# Nanobody edits against a peptidase C39-like domain-containing protein

The target was a peptidase C39-like domain-containing protein from Pseudomonadota.

Target sequence: MPNLTFQQFTGLSCGAACLLVAAKELGIAQMPDMTGSGVPNTGMWIGQPLELSNGCERAIYAVTANGVDTYSMPDGIARAGQMLGLDVSVSMSGCVVPKVLEWKYPNVRDQLDELGVEILSGTPALAENERMLVAVGIGGLGLHWVLYRSDGTYMDPAYARNYTCSLWGMGQLGVLRYIDTGIYVVVGTPTV

Starting nanobody, numbered sequentially along the chain: QVQLQESGGGLVQAGGSLRLSCAASGRKSKFNIMGWFRQAPGKEREFVAAIKMIAGNTKYVDSVKGRFTISRDNSKNTVYLEMNSLKPEDTAVYYCGARRARPNAGLGVDDFAYWGQGTQVTVSS

The predicted pose of the binder on its target:
């Protein structure tokens, strides 16, 4: 599968867009039954081909953002990834941003526990069959998700572009540089 | 702590059926994958079947495909193994296993961290 690109349909759907691209690259062929997720009914998408479309992205975003018009958090991304049939893990590196996340959003840890997902320490090393969603900070105020691959490339759904440079070289001409928050969601081809 | 409790084993004649259950309970008892392994006398514990608790995907060892069906009930935090067309070679202690999501994990005995006590299944000829 070549390195795909896709543009997020809103400024808040970046996590869903990254997950959609990851799922397509990892060979997920059809939209899953998401009706048992506890999030508003997404049943109209069951069995539709998984395609790089705003329709598939919206259905995924309903799960990743828990049906609310907000940034997706690691628990929502993990839930959608598992519902897509992917293997999912969550890692956090560094002290400040992960601790602020846990303090301000304590439900994230509880939700990950309900999904059977532990929060691992450190920066993951990717196998060929894995993709990583990286939470980045923008200008100290914004949160964004980009997709990282085992070949060392990034996909940024804000611009529908693949990059071979580091996170520091991404962003809007170096003015709003991306800063790695140390929050990662790794998805991989299913073992089952 | 986490407890996995198997039930439903017993003695059955060849061609018969049994249904095994495994209920998970305790603190942090939600798992990404649950499954069944079996150990015949003098043999190593071997994979039988597994299910992803959220997505529902299943996998079976070849020798049981078409005869055994694994399922789950998330409201009861329980997995089941429906065993049909049982053969004497299915005789073993059946163990429920569980694991959390983590990188590079497979479906081997060493990949599962939580185990039940086991339930005996005996198939007479």
């Amino acid at each position: 599968m070549p390195n795909l690109t896709f543009q997020q349909f809103t400024g808040l759907s970046c996590g869903a867009a990254c997950l959609l691209v990851a799922a397509k690259e990892l060979g997920i062929a059809q939209m899953p039954d998401m009706t048992g997720s506890g999030v508003p009914n997404t049943g109209m998408w069951i069995g539709q081909p998984l395609e790089l479309s705003n329709g598939c992205e919206r259905a995924i975003y309903a799960v990743t953002a828990n049906g609310v018009d907000t940034y997706s958090m690691p628990d929502g991304i993990a839930r959608a990834g598992q519902m897509l049939g992917l293997d999912v893990s969550v890692s956090m590196s560094g002290c400040v941003v992960p601790k602020v996340l846990e303090w301000k959003y304590p439900n994230v840890r509880d939700q990950l526990d309900e999904l059977g997902v532990e929060i691992l320490s450190g920066t993951p090393a990717l196998a060929e069959n894995e993709r990583m969603l990286v939470a980045v900070g923008i200008g100290g105020l914004g949160l964004h998700w980009v997709l990282y691959r085992s070949d060392g490339t990034y996909m940024d759904p804000a611009y529908a572009r693949n990059y071979t440079c580091s996170l520091w070289g991404m962003g809007q001409l170096g003015v709003l540089r991306y800063i790695d928050t140390g929050i990662y969601v790794v998805v991989g081809t299913p073992t089952v | 702590q986490v407890q996995l409790q198997e039930s439903g084993g017993g003695l059955v004649q060849a061609g018969g059926s049994l249904r095994l259950s495994c209920a998970a309970s305790g603190r942090k008892s939600k798992f990404n994958i649950m499954g069944w392994f079996r150990q015949a006398p003098g043999k190593e514990r071997e994979f039988v079947a597994a299910i992803k608790m959220i997505a529902g995907n299943t996998k079976y060892v070849d020798s049981v495909k078409g005869r055994f069906t694994i399922s789950r009930d998330n409201s009861k935090n329980t997995v089941y193994l429906e065993m049909n067309s049982l053969k004497p070679e299915d005789t073993a202690v059946y163990y429920c296993g569980a694991r959390r999501a983590r990188p590079n994990a497979g479906l081997g005995v060493d990949d599962f961290a939580y185990w039940g006590q086991g339930t005996q299944v005996t198939v007479s000829s």

All structures and binding effects described here were computed, and none was measured.

## CDR3 and CDR1 at the target's strands and loops

In round 1, the CDR3 edit P103N was predicted to improve binding. The proline had rested against target L120. Asparagine instead met target D87 and hydrogen-bonded to E130 and the backbone of V88 and S89, a polar attachment that probably outweighed the contact lost between binder N57 and target V192. This variant became the parent.

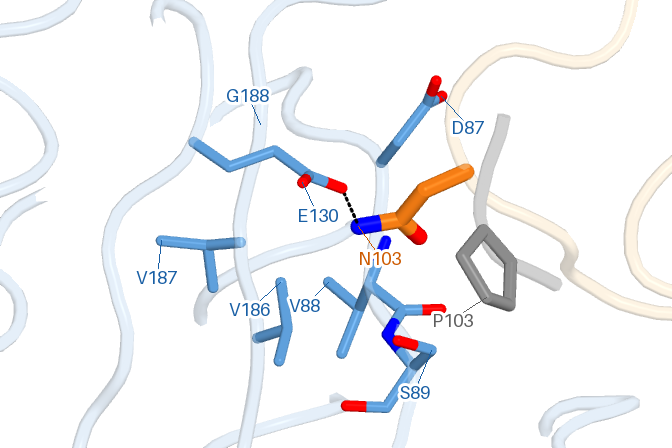
P103N near target D87, V88, S89 and E130, with the old side chain gray, the new one orange and target residues blue. Here and below, any dashes link polar atoms that lie close in one sampled model; the text goes by what most predictions agree on, which may be fewer bonds.

Round 2 combined N32G in CDR1 with A101D and N103P in CDR3, and predicted affinity was much higher. Binder N32 had only grazed the target, whereas G32 formed a backbone hydrogen bond with target G116. Binder D101 kept alanine's backbone bond to G116 and added hydrogen bonds to target Q82 and the backbones of V88 and E118, despite the like charge of nearby D87. The restored proline traded asparagine's hydrogen bonds for a broad seat on target D87–S89, E130 and V186–G188. The round could not apportion credit, and all three edits were carried forward.

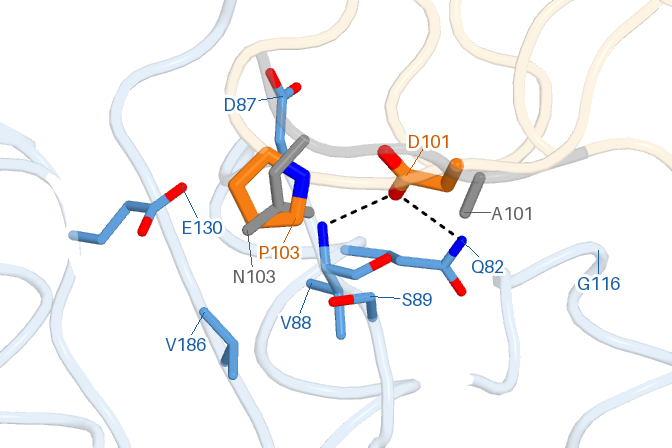
N103P and A101D near target Q82, D87, V88, G116 and E130.

Together, G32F, R102K and N104E (round 3) were expected to reduce affinity sharply. No reliable complex was obtained. In the parent, binder G32 bonded to target G116, R102 lay against target E118, and N104 hydrogen-bonded to target N129 and E130. Crowding at 32 or repulsion between the new glutamate and E130 was plausible, but neither was isolated. The parent was kept.

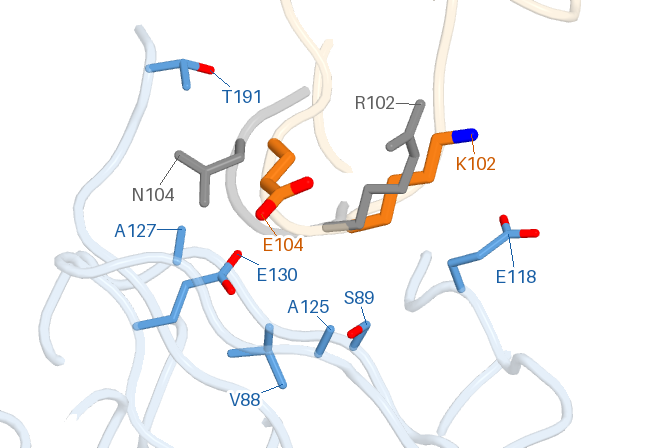
N104E and R102K near target S89, E118 and E130.

Predicted affinity was lower with D101S in round 4, and the edit was dropped. Serine preserved the bonds to the backbone of target V88, G116 and E118 but lost the hydrogen bond to Q82 and the close fit against D87, V88 and V117. Aspartate's reach apparently mattered more than relief from the neighboring negative charge.

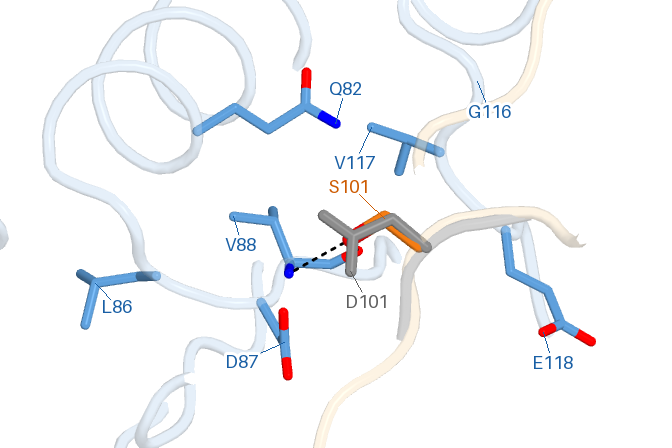
D101S near target Q82, D87, V88 and G116.

Round 5, P103H, left predicted affinity essentially unchanged. Histidine covered less of the target than proline, retaining E130 and V186, but hydrogen-bonded to S89, while binder R102 gained a backbone bond to target V88. These gains may have balanced the losses, which included the bond from binder N104 to target N129. Proline stayed.

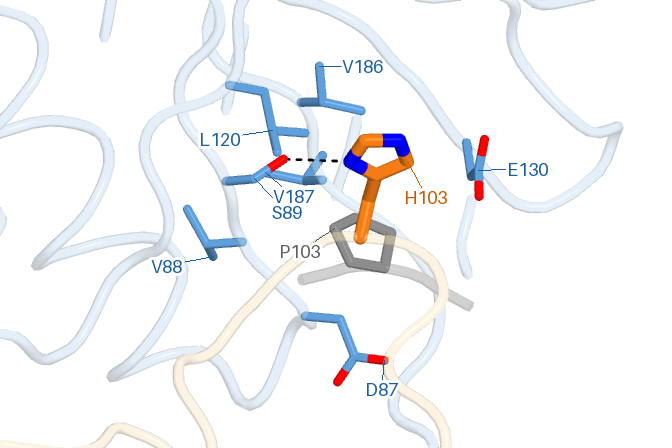
P103H near target S89, E130 and V186.

The CDR3 charge reversal R100E, in round 6, was predicted to impair binding severely and was discarded. Arginine had lain along target G116, V117 and E118, whereas the glutamate variant could not be placed with confidence. With target D113 and E118 close by, electrostatic repulsion was a likely cause.

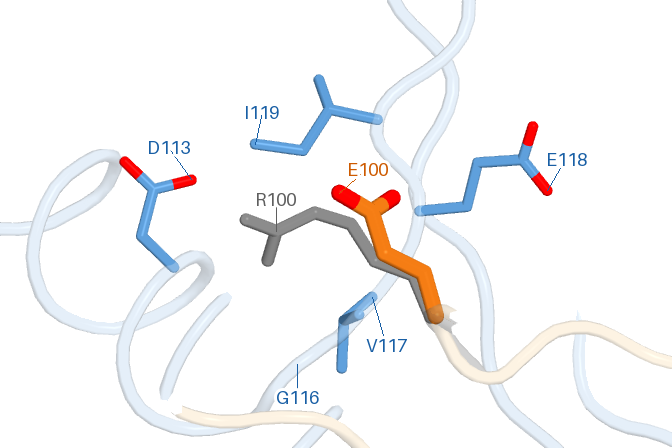
R100E near target D113, G116, V117 and E118.

With D101Y in round 7, predicted affinity was far lower. Tyrosine touched target Q82 and D87 but, of aspartate's hydrogen bonds, kept only the backbone link to G116. Binder G32 also lost its bond to that residue, suggesting that the ring was too bulky and displaced the surrounding loops. Aspartate was retained.

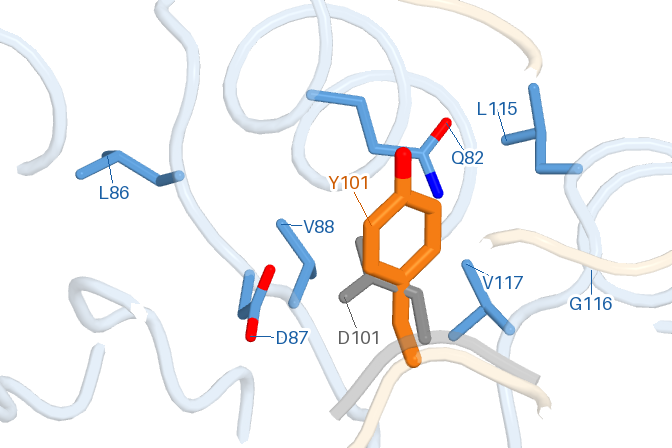
D101Y near target Q82, D87, V88 and G116.

## CDR2 beside target Q82–D87

In round 8, K52H was expected to reduce affinity greatly, and it was not adopted. Lysine had formed a salt bridge with target D87, hydrogen-bonded to the backbone of G85 and L86, and touched V192. The variant yielded no trustworthy binding geometry, probably because a shorter, mostly neutral histidine could not replace this network.

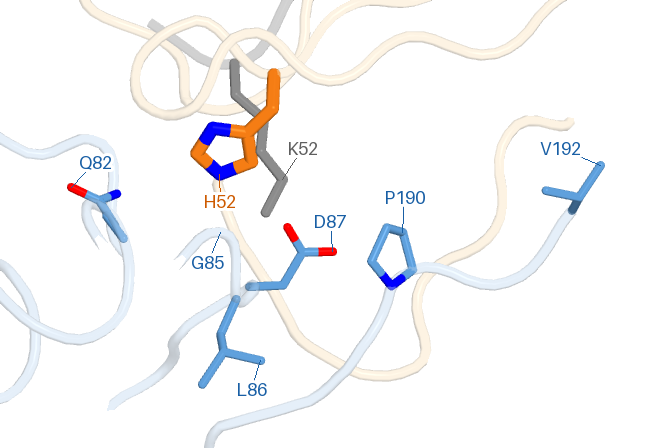
K52H near target G85, L86, D87 and V192.

I54L made little difference to predicted binding in round 9. Leucine sat against the same helical target residues as isoleucine, Q82 and M83, suggesting that this surface tolerated either branching pattern. The parent kept isoleucine.

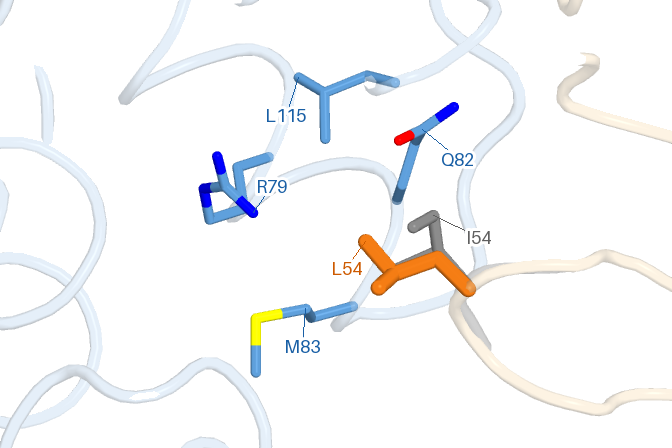
I54L near target Q82, M83 and L115.

## CDR3 between target E118 and E130

Round 10 repeated P103N on the current parent, where it was predicted to impair binding. Asparagine hydrogen-bonded to target S89 and the backbone of V186 and G188, but gave up proline's contact with V88, and binder K52 lost its bond to target G85. The same edit had helped in round 1, so its effect seemed to depend on the residues at binder positions 32 and 101. Proline remained in place.

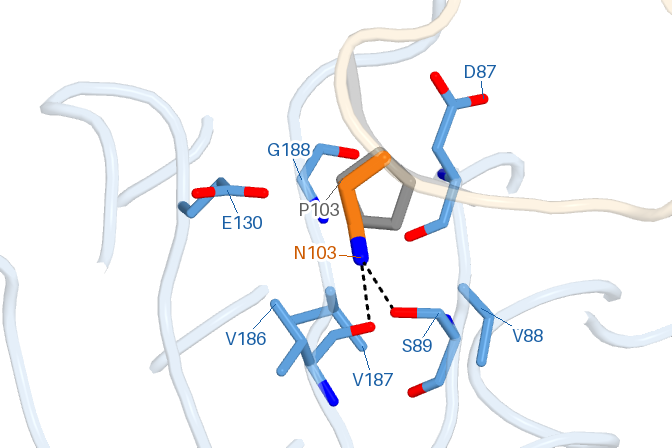
P103N near target V88, S89, V186 and G188.

For R102H, in round 11, predicted affinity was much lower. Histidine kept arginine's contact with target E118 and added S89, while binder D101 lost touch with target V117. These small shifts did not explain so large an effect, although losing a positive charge beside E118 may have contributed. The edit was set aside.

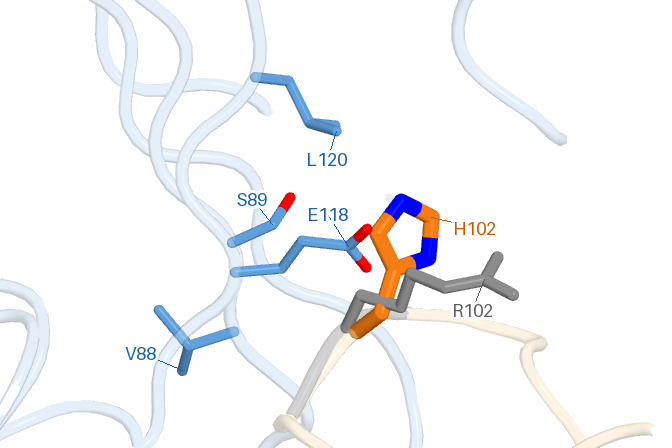
R102H near target S89, E118 and L120.

P103R was expected to reduce affinity in round 12 and was not kept. Arginine made a salt bridge with target E130 and a hydrogen bond to the backbone of A125, but gave up much of proline's footprint. Binder G32, K52 and N104 lost bonds to target G116, G85 and N129, respectively, so the long side chain appeared to unsettle the wider interface.

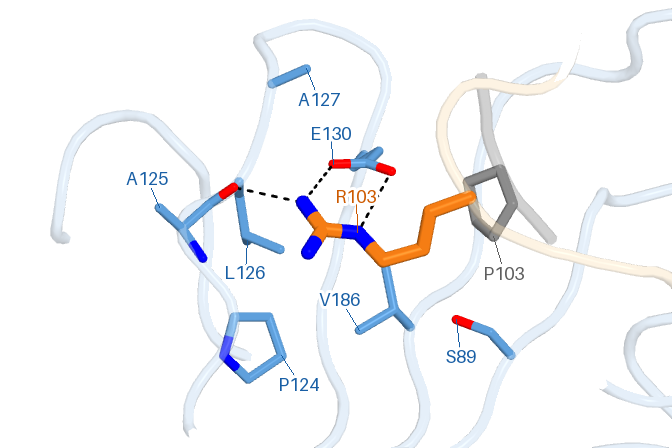
P103R near target A125, E130 and V186.

## Contacts across the three CDRs

In round 13, the CDR2 edit N57F was predicted to improve binding. Asparagine had touched target V192, whereas phenylalanine settled against L84 and G85 at the end of a helix. Binder I54 and A55 gained contacts with target L115 and M83. The added nonpolar contact probably outweighed a salt bridge lost between binder K28 and target D113. This variant became the new parent.

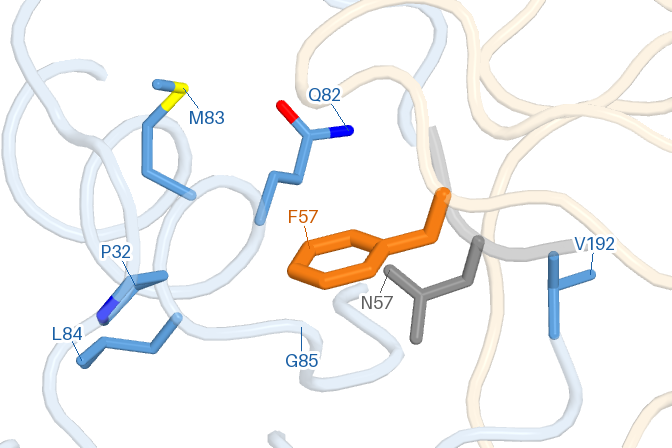
N57F near target M83, L84, G85 and V192.

Predicted affinity was lower after R102G in round 14, so arginine stayed. Glycine gained a backbone bond with target V88 but abandoned E118, and binder N104 lost its bond to target N129. As with histidine, removal of the positive charge may have been costly. Why glycine fared less badly was unclear.

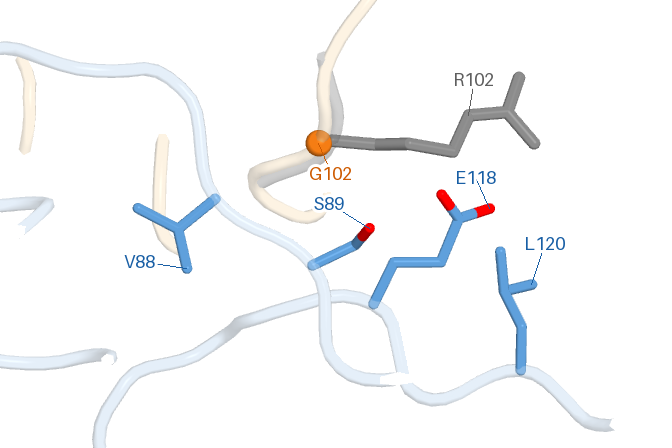
R102G near target V88, S89 and E118.

Round 15 joined K30H and G32L in CDR1 with P103R, a combination expected to reduce affinity drastically. No dependable complex emerged. The edits removed the lysine that formed a salt bridge with target E114, added bulk where glycine approached target G116, and repeated a substitution that had been unfavorable alone. Their shares could not be separated, and none was kept.

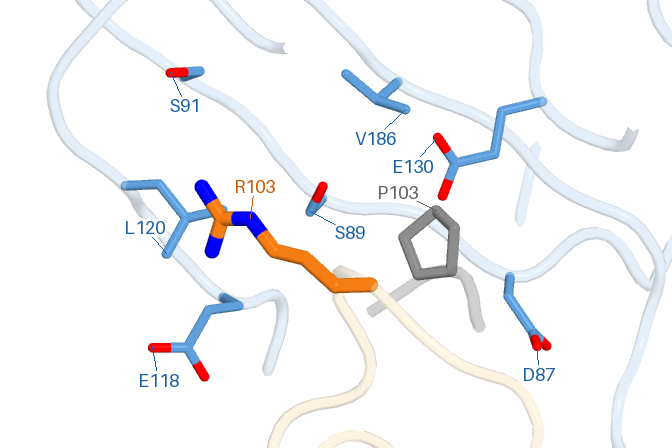
P103R near target S89, E130 and V186, with the variant laid onto the parent's pose.

## The resulting interface

The best design came from round 13 and differed from the start by N32G, N57F and A101D. Its predicted affinity was much higher, and its interface was modelled with confidence.

Final sequence: QVQLQESGGGLVQAGGSLRLSCAASGRKSKFGIMGWFRQAPGKEREFVAAIKMIAGFTKYVDSVKGRFTISRDNSKNTVYLEMNSLKPEDTAVYYCGARRDRPNAGLGVDDFAYWGQGTQVTVSS

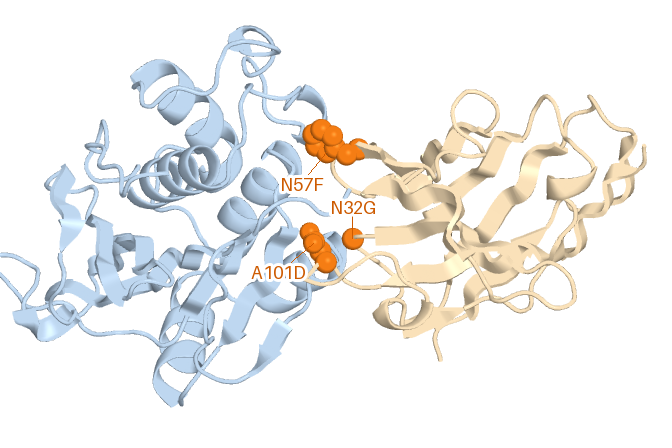
The final complex, with the target pale blue, the binder pale orange and side chains that differ from the start as orange spheres.

The predictions favored positive side chains facing the target's acidic residues: binder K52 at D87, and R100 and R102 beside E118. Within CDR3, they favored a compact hydrogen-bonding aspartate at 101, reaching target Q82 and the V88 backbone. Alongside G32 and D101, proline suited the strand surface at 103, with histidine about equal. In CDR2, the helix at target Q82–L84 favored nonpolar partners: isoleucine or leucine at 54 and phenylalanine at 57.

Binder K30, G32 and N104 also contacted the target, at E114, G116 and N129/E130 respectively, but were never changed alone. The predictions argued against a negative charge at binder position 100, histidine at 52, histidine or glycine at 102, serine or a bulky ring at 101, and arginine or asparagine at 103 once G32 and D101 were present.